# Shaping a nanobody against a putative metal-binding protein

The starting design is a nanobody (VHH) set against a putative metal-binding domain-containing protein from Oxalobacteraceae, or possibly one domain of it. Every structure and outcome here is a prediction, with no binding measurements behind it.

Target: MMLRKLSSALAAIFARSAAANPKIACFHCGERVRQKRVVQVVFDGVCRDVCCHGCAAILSTVEQLGQSKQYLAQKQQLD

Starting design: QVQLVQSGGGLVQAGGSLRLSCAASVRISSFLRMGWYRQAPGKQRELVADILSNGFNLYADSGKGRFTISRDNAKNTVYLQMNRLKPEDTAVYYCHAGWGRSGNEEAWGQGTQVTVSS

In silico complex, binder last:
Amino acid sequence: MMLRKLSSALAAIFARSAAANPKIACFHCGERVRQKRVVQVVFDGVCRDVCCHGCAAILSTVEQLGQSKQYLAQKQQLD
Amino acid sequence: QVQLVQSGGGLVQAGGSLRLSCAASVRISSFLRMGWYRQAPGKQRELVADILSNGFNLYADSGKGRFTISRDNAKNTVYLQMNRLKPEDTAVYYCHAGWGRSGNEEAWGQGTQVTVSS
């Protein structure tokens, strides 16, 4: 009884820990990473989560060239 | 080490066409971006065209509608087709590729001169 209650508590702790740091998909490349490890970049006026500084730099380049709307339109077709 | 070897370029009359090629020493599917920059005398290097890892093709305004970027993954090669060339397109063209999660892993080709005469 005590060992079963402890195992259930451990399972609940693990479930809450996973819910607290879920995996999310990179806005640019789709790679899934833990939410606490994402890099954030503002793109088209919205804070976007990306997997790395490489993807953040890519989105910044797209925006600097004034092509954020074209990027978003194409991305919607791919998704 | 990633190496980018360029070919193509040269002298062409205004209104003409050229195709630039850039072959990579590794699979280009591993890059986050691969494309072309150019630098004219007295000017800063500027982006011309880029293929992004999600399939989006990015074109600077200077060549939009005249330039087409494409890739052949089997040959590890990216192409820049340049049509209706103008004297203002005269520059050294550099192939560029970026990878890596830190955002600073990159390679440059050796450069090729494109000269457009009037």

Residues are numbered sequentially along each chain, not by an antibody scheme. The nanobody sits on a mostly helical surface with a loop at its edge. In CDR1, L32 touches the target's G54 and R33 its I58.

In CDR2, L52 lies against the target's H28 and I58. S53 and N54 hydrogen-bond to H28, in the loop, and N54 also bonds to the target's Y71. The binder's F56 rests on Q70, Y71 and Q74, and its L58 on V62, L65 and Q67. The backbones of binder G55 and Y59 bond to Q74 and Q67, respectively.

In CDR3, R101 forms a salt bridge with the target's E31, touches its C52, and makes backbone hydrogen bonds with its H53 and G54.

Each candidate is made from the working design, the best so far, and compared with it.

## L52P + N54G

What happens with proline and glycine in CDR2? The candidate ranks far worse and is set aside. It cannot be placed reliably on the target, so its contacts are unknown. Proline constrains the backbone where leucine meets the target's H28 and I58, while glycine removes the amide that bonds to H28 and Y71. Either could be responsible.

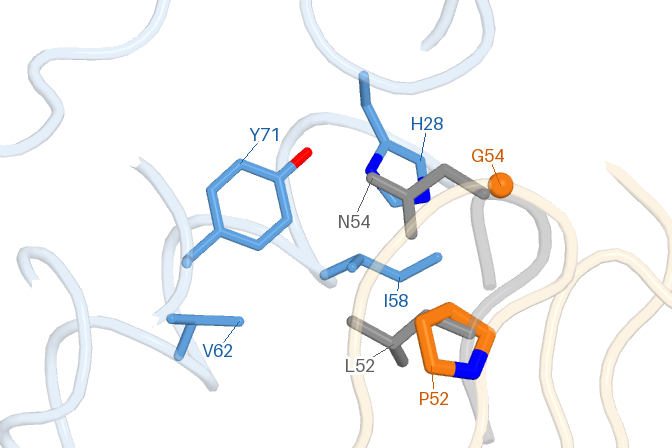
L52P + N54G overlaid on the earlier pose near target H28, I58, V62 and Y71, with old side chains gray, new ones orange and target residues blue. Only one of the repeated predictions is pictured each time, with dashes for its possible hydrogen bonds; some don't hold up in repeat predictions, and the text doesn't count them.

## L58E

How does glutamate fare at CDR2 position 58? By the model, the candidate is far less likely to bind, and no dependable pose emerges. The binder's leucine nestles among the target's V62, L65 and Q67. A carboxylate there would probably have to shed water beside nonpolar side chains, with little in return. L58 stays.

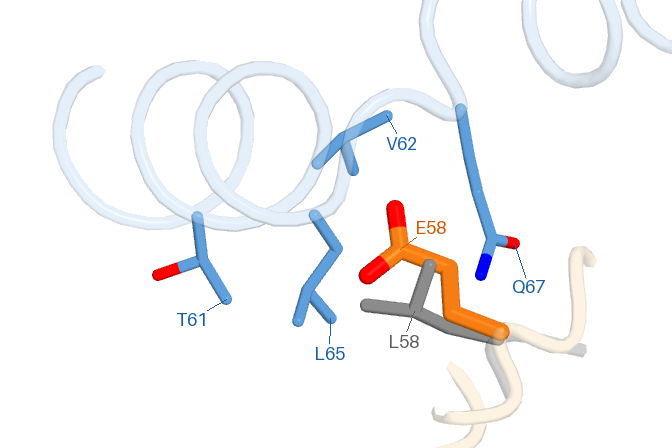
L58E superimposed on the earlier pose, with target T61, V62, L65 and Q67.

## Y59K + S102Y

What comes of a lysine in CDR2 and a tyrosine in CDR3? The candidate ranks better and becomes the working design. K59 keeps the bond to the target's Q67, which uses the backbone and needs no particular side chain. Where S102 only grazes the target's H53 and G54, Y102 settles against H53, offering one ring to another. The binder's L32 also gains contact with I58, while R101 loses its salt bridge to E31. The ring contact is a plausible benefit, but this pair cannot divide the credit.

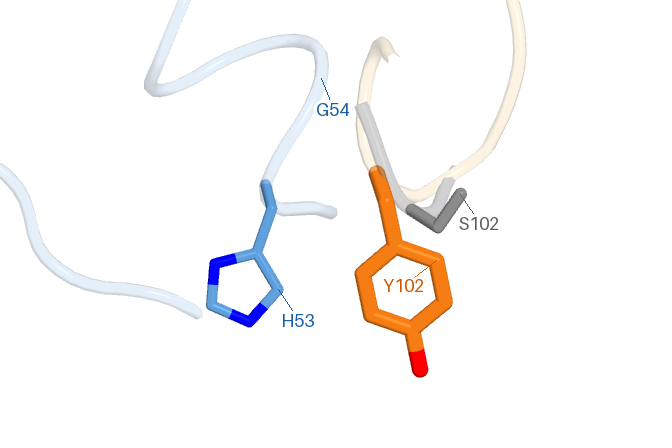
S102Y beside target H53 and G54.

## G55N + R101T

What do asparagine in CDR2 and threonine in CDR3 bring? This pair ranks worse and is dropped. The binder's G55 now only skims the target's Q74, whereas N55 makes a backbone hydrogen bond to it. T101 keeps arginine's backbone bonds to the target's H53 and G54. These contacts do not explain the decline. Losing glycine's flexibility or arginine's charge might contribute.

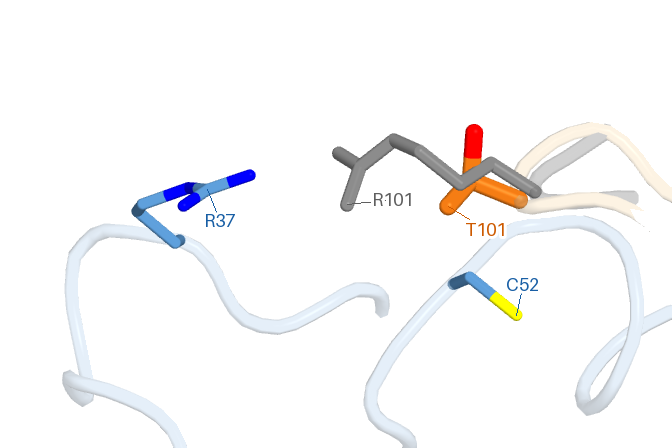
R101T with target R37 and C52.

## N54G

What does glycine at position 54 do on its own? The model finds the candidate much less likely to bind. N54 lies against the target's H28 and bonds to its Y71, but glycine merely brushes Q74. The binder's L52 also loses H28, and a new backbone bond from S53 to that histidine does not compensate. The asparagine appears to steady this part of CDR2, and it stays.

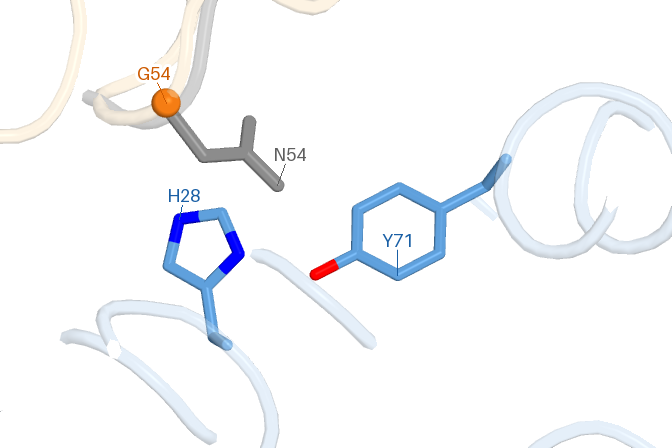
N54G near target H28 and Y71.

## L52I + G100A

What follows from an isomer swap in CDR2 and an extra methyl group in CDR3? The candidate ranks far worse, with no trustworthy placement, and is discarded. Isoleucine branches closer to the backbone than leucine and may fit differently against the target's H28 and I58. The binder's G100 lightly touches the target's G54, where alanine could crowd the approach or alter the loop. The two effects cannot be separated.

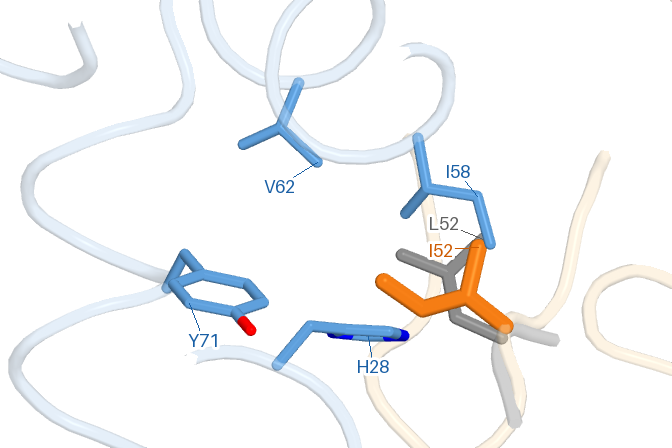
L52I among target H28, I58, V62 and Y71.

## N54E + F56I

How do glutamate and isoleucine fare together in CDR2? They leave the design far less likely to bind, by the model, and neither is kept. The pose is too uncertain to read. Glutamate is longer than N54 and lacks its side-chain hydrogen-bond donor, which may matter beside the target's H28 and Y71. Isoleucine stays nonpolar but gives up the flat ring that F56 lays across Q70, Y71 and Q74.

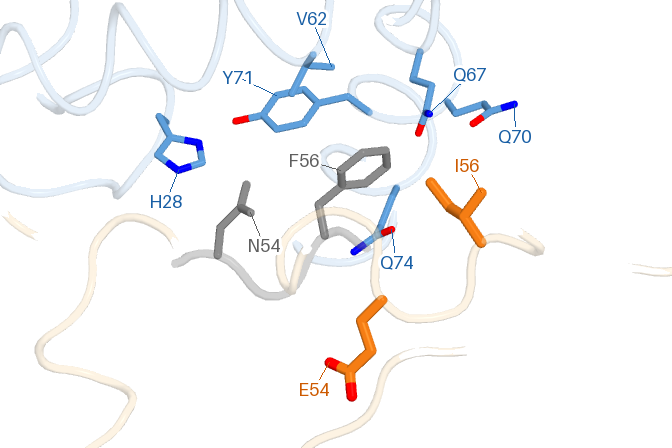
N54E + F56I overlaid on the earlier pose, with target H28, V62, Q67, Q70, Y71 and Q74.

## F56S + N57H

What about serine and histidine at neighboring CDR2 positions? The pair ranks far worse and is not carried forward. No convincing complex is predicted. Serine would leave much of the phenylalanine's footprint on the target's Q70, Y71 and Q74 uncovered. The binder's N57 has only glancing contact with Q67 and Q74, so the lost ring is the likelier cause, although histidine may add to the problem.

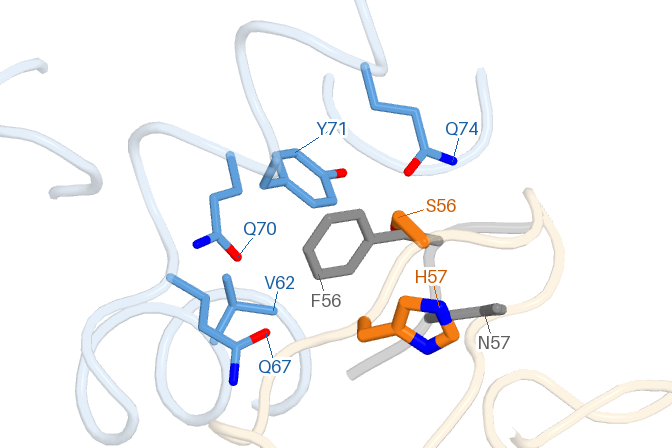
F56S + N57H placed on the earlier pose, with target V62, Q67, Q70, Y71 and Q74.

## R33Y

How does an aromatic side chain do at CDR1 position 33? By the model, it makes binding less likely, so R33 stays. Both arginine and tyrosine lean on the target's I58, leaving no change in contacts to explain the result. A flexible, positively charged chain may suit this spot better than a rigid ring.

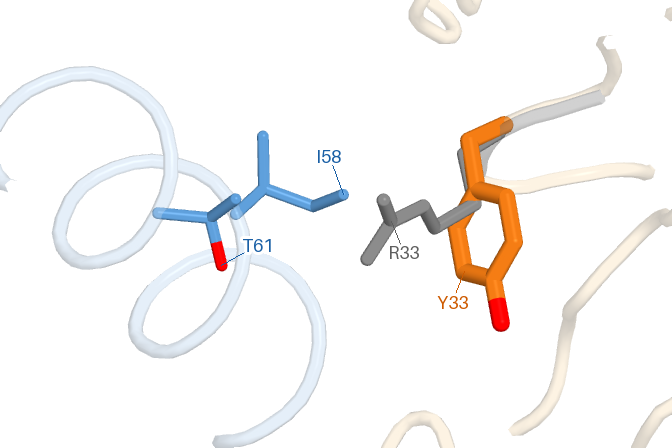
R33Y beside target I58 and T61.

## L32N + N54I

What if CDR1 trades leucine for asparagine while CDR2 trades asparagine for isoleucine? The candidate ranks far worse and is dropped, with its position on the target unresolved. N32 puts a polar amide where leucine covers the target's G54 and I58. I54 removes an amide from beside the target's H28 and Y71. Each could be a chemical mismatch, but their shares are unknown.

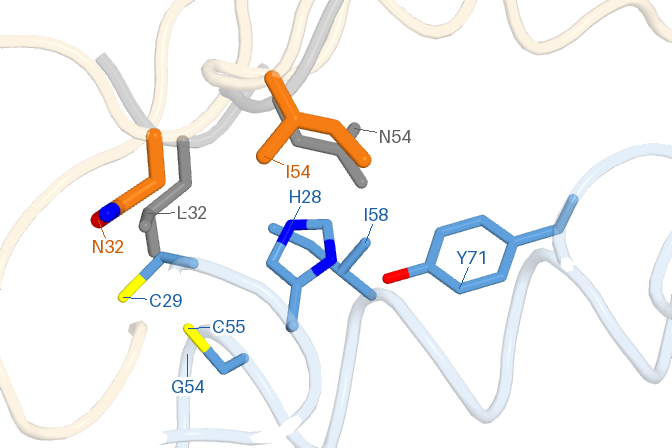
L32N + N54I with target H28, C29, G54, C55, I58 and Y71.

## R101Y + G103S

What do tyrosine and serine do in CDR3? The model rates this candidate far less likely to bind, and the working design stands. Y101 rests against the target's H53 and A57 in place of R101's backbone bonds to H53 and G54. S103 loses even glycine's faint touch on G54. Elsewhere, the binder's Y102 leaves H53 and its R33 leaves I58. The new ring may displace its neighbor, though serine could also reshape the loop.

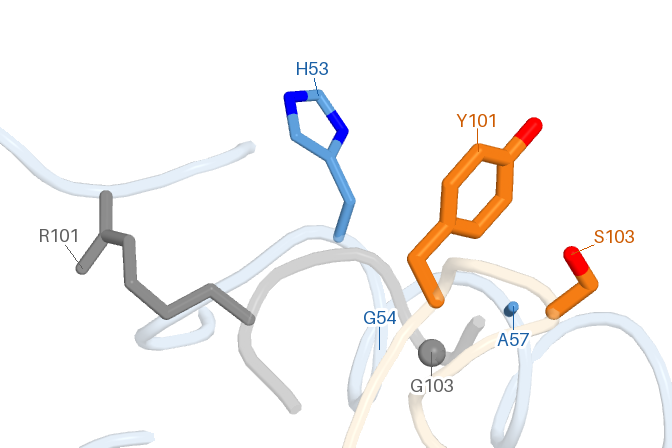
R101Y + G103S with the old binder overlaid on the new pose, near target H53, G54 and A57.

## N54L

How does leucine compare with asparagine at position 54? It ranks far worse, yields no reliable pose and is not kept. Leucine is roughly similar in size and branching, but its side chain cannot form hydrogen bonds. Together with the glycine result, this suggests that the space by the target's H28 and Y71 needs polar chemistry as well as filling.

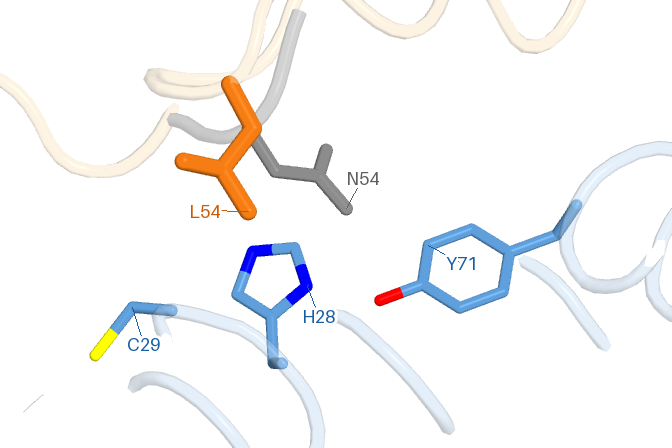
N54L superimposed on the earlier pose, with target H28, C29 and Y71.

## R33K

What changes with lysine at position 33? The candidate ranks about the same, so the working design keeps arginine. Lysine preserves the contact with the target's I58. Both residues have a flexible hydrocarbon stem and a positive tip, which may be why they are interchangeable here while tyrosine falls short.

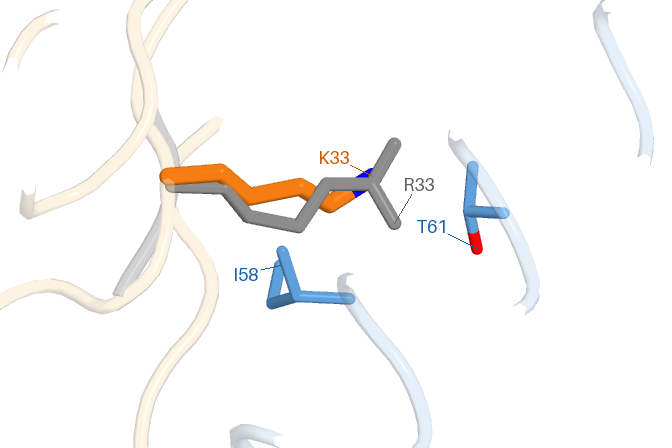
R33K beside target I58 and T61.

## S53N

What does asparagine do at CDR2 position 53? The candidate is far more likely to bind, by the model, and takes over as the working design. Like serine, N53 hydrogen-bonds to the target's H28, but its surroundings change. The binder's N54 exchanges its bond to Y71 for one to the backbone of H28. Binder L52 gains Y71 and R33 gains T61, while F56 gives up Q70 and L58 gives up L65. The longer amide probably lets CDR2 seat itself more favorably around the histidine.

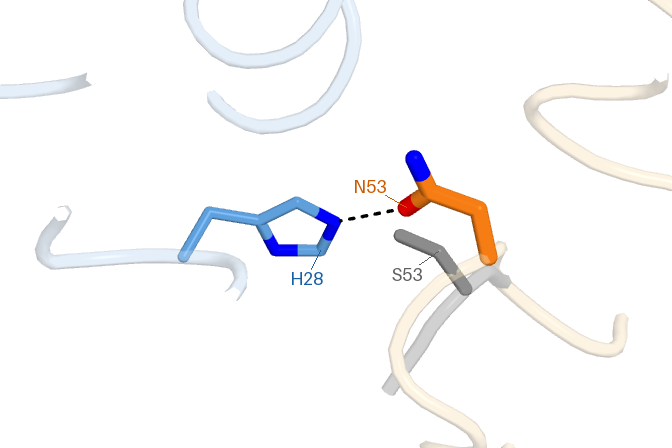
S53N with target H28.

## N57D

What happens when CDR2 position 57 becomes an acid? The predicted chance of binding is essentially unchanged, and N57 remains. In the working design, this residue bonds to the target's Q74 through its backbone, and aspartate does likewise. That probably explains why a similarly shaped side chain with a different charge is tolerated.

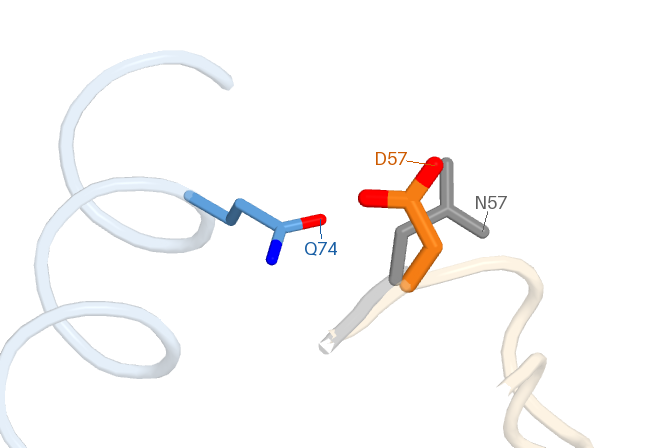
N57D beside target Q74.

## N53L + K59Q

How do leucine and glutamine fare in CDR2? The candidate ranks far worse and is set aside. L53 loses the hydrogen bond to the target's H28 and only grazes H28 and C29. The backbone bond at binder position 59 moves from the target's Q70 to Q67.

The pose shifts as well. The binder's N54 loses its bonds to H28 and returns to Y71, F56 regains Q70, L58 regains L65, and R33 leaves T61. This undoes much of the rearrangement seen with S53N. The missing amide is the likelier cause, though K59Q is not tested alone.

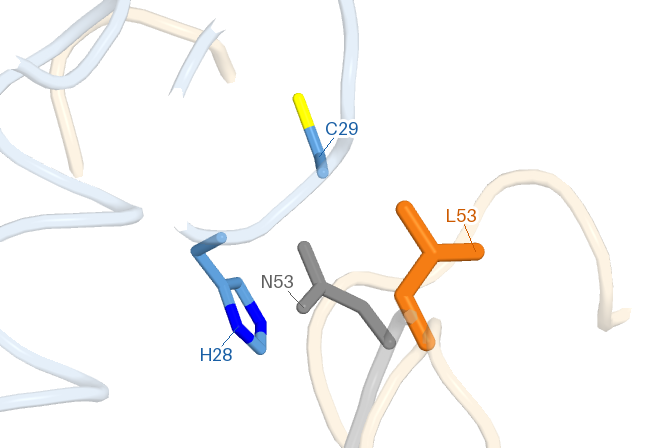
N53L near target H28 and C29.

## Y102S

What does returning CDR3 position 102 to serine do? Binding becomes less likely, by the model, so tyrosine stays. Serine makes only slight contact with the target's H53 and G54, where the ring lies against H53. The binder's R33 also loses T61. Contacts gained by binder N54 with Y71, and by R101 with C52 and the backbone of C51, do not make up the difference. This supports a contribution from Y102 itself, probably through covering H53.

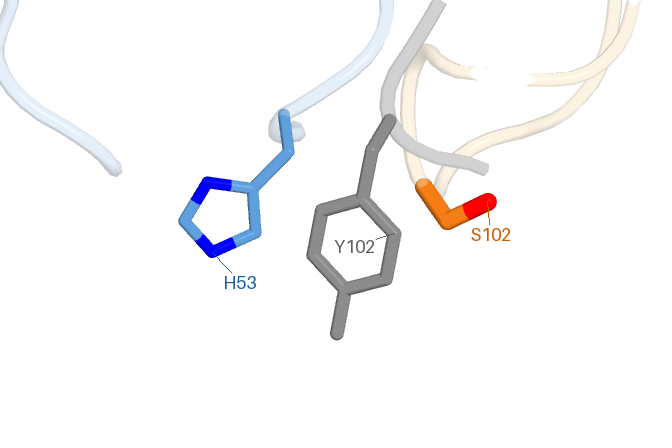
Y102S beside target H53.

## The resulting design

The best design overall carries S53N + Y59K + S102Y. It ranks far better than the start, and its interface is predicted with confidence.

Final design: QVQLVQSGGGLVQAGGSLRLSCAASVRISSFLRMGWYRQAPGKQRELVADILNNGFNLKADSGKGRFTISRDNAKNTVYLQMNRLKPEDTAVYYCHAGWGRYGNEEAWGQGTQVTVSS

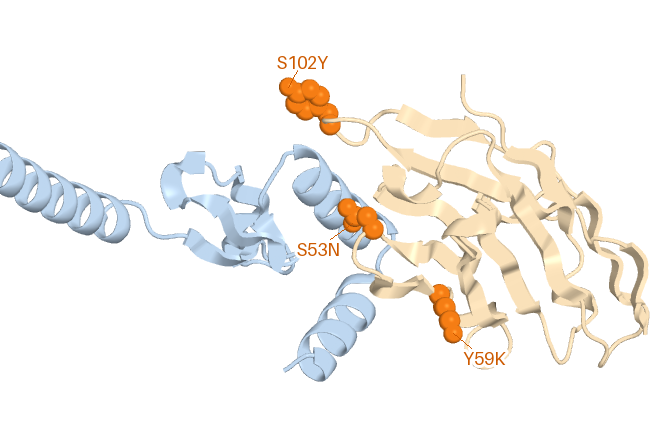
The whole final complex, with the target pale blue, the binder pale orange and the side chains that differ from the start as orange spheres.

## What this target wants from a binder

The predictions favor small, neutral hydrogen-bonding side chains around the target's H28, with asparagine at both binder positions 53 and 54. Glycine or leucine alone at 54 is very costly.

They also favor nonpolar cover along the helices. Binder L32 meets G54 and I58, L52 meets H28, I58 and Y71, and F56 spans Y71, Q74, K75 and L78. These three are changed only in pairs, so their individual importance is inferred. Binder position 58, beside the target's Q67, prefers leucine to glutamate in the starting design.

Tyrosine is favored over serine at binder position 102, against the target's H53. At position 33, beside the target's I58, arginine or lysine does better than tyrosine. Binder positions 57, 59 and 101 bond through their backbones to Q74, Q70 and G54, respectively. Position 57 accepts aspartate, but both candidates that replace R101 rank worse, so a backbone contact does not guarantee a free choice of side chain.

Above all, the predictions argue against stripping the amides beside H28 or putting an acid at binder position 58, and they suggest caution in removing the ring at 56 or enlarging the CDR3 glycines near the target's G54.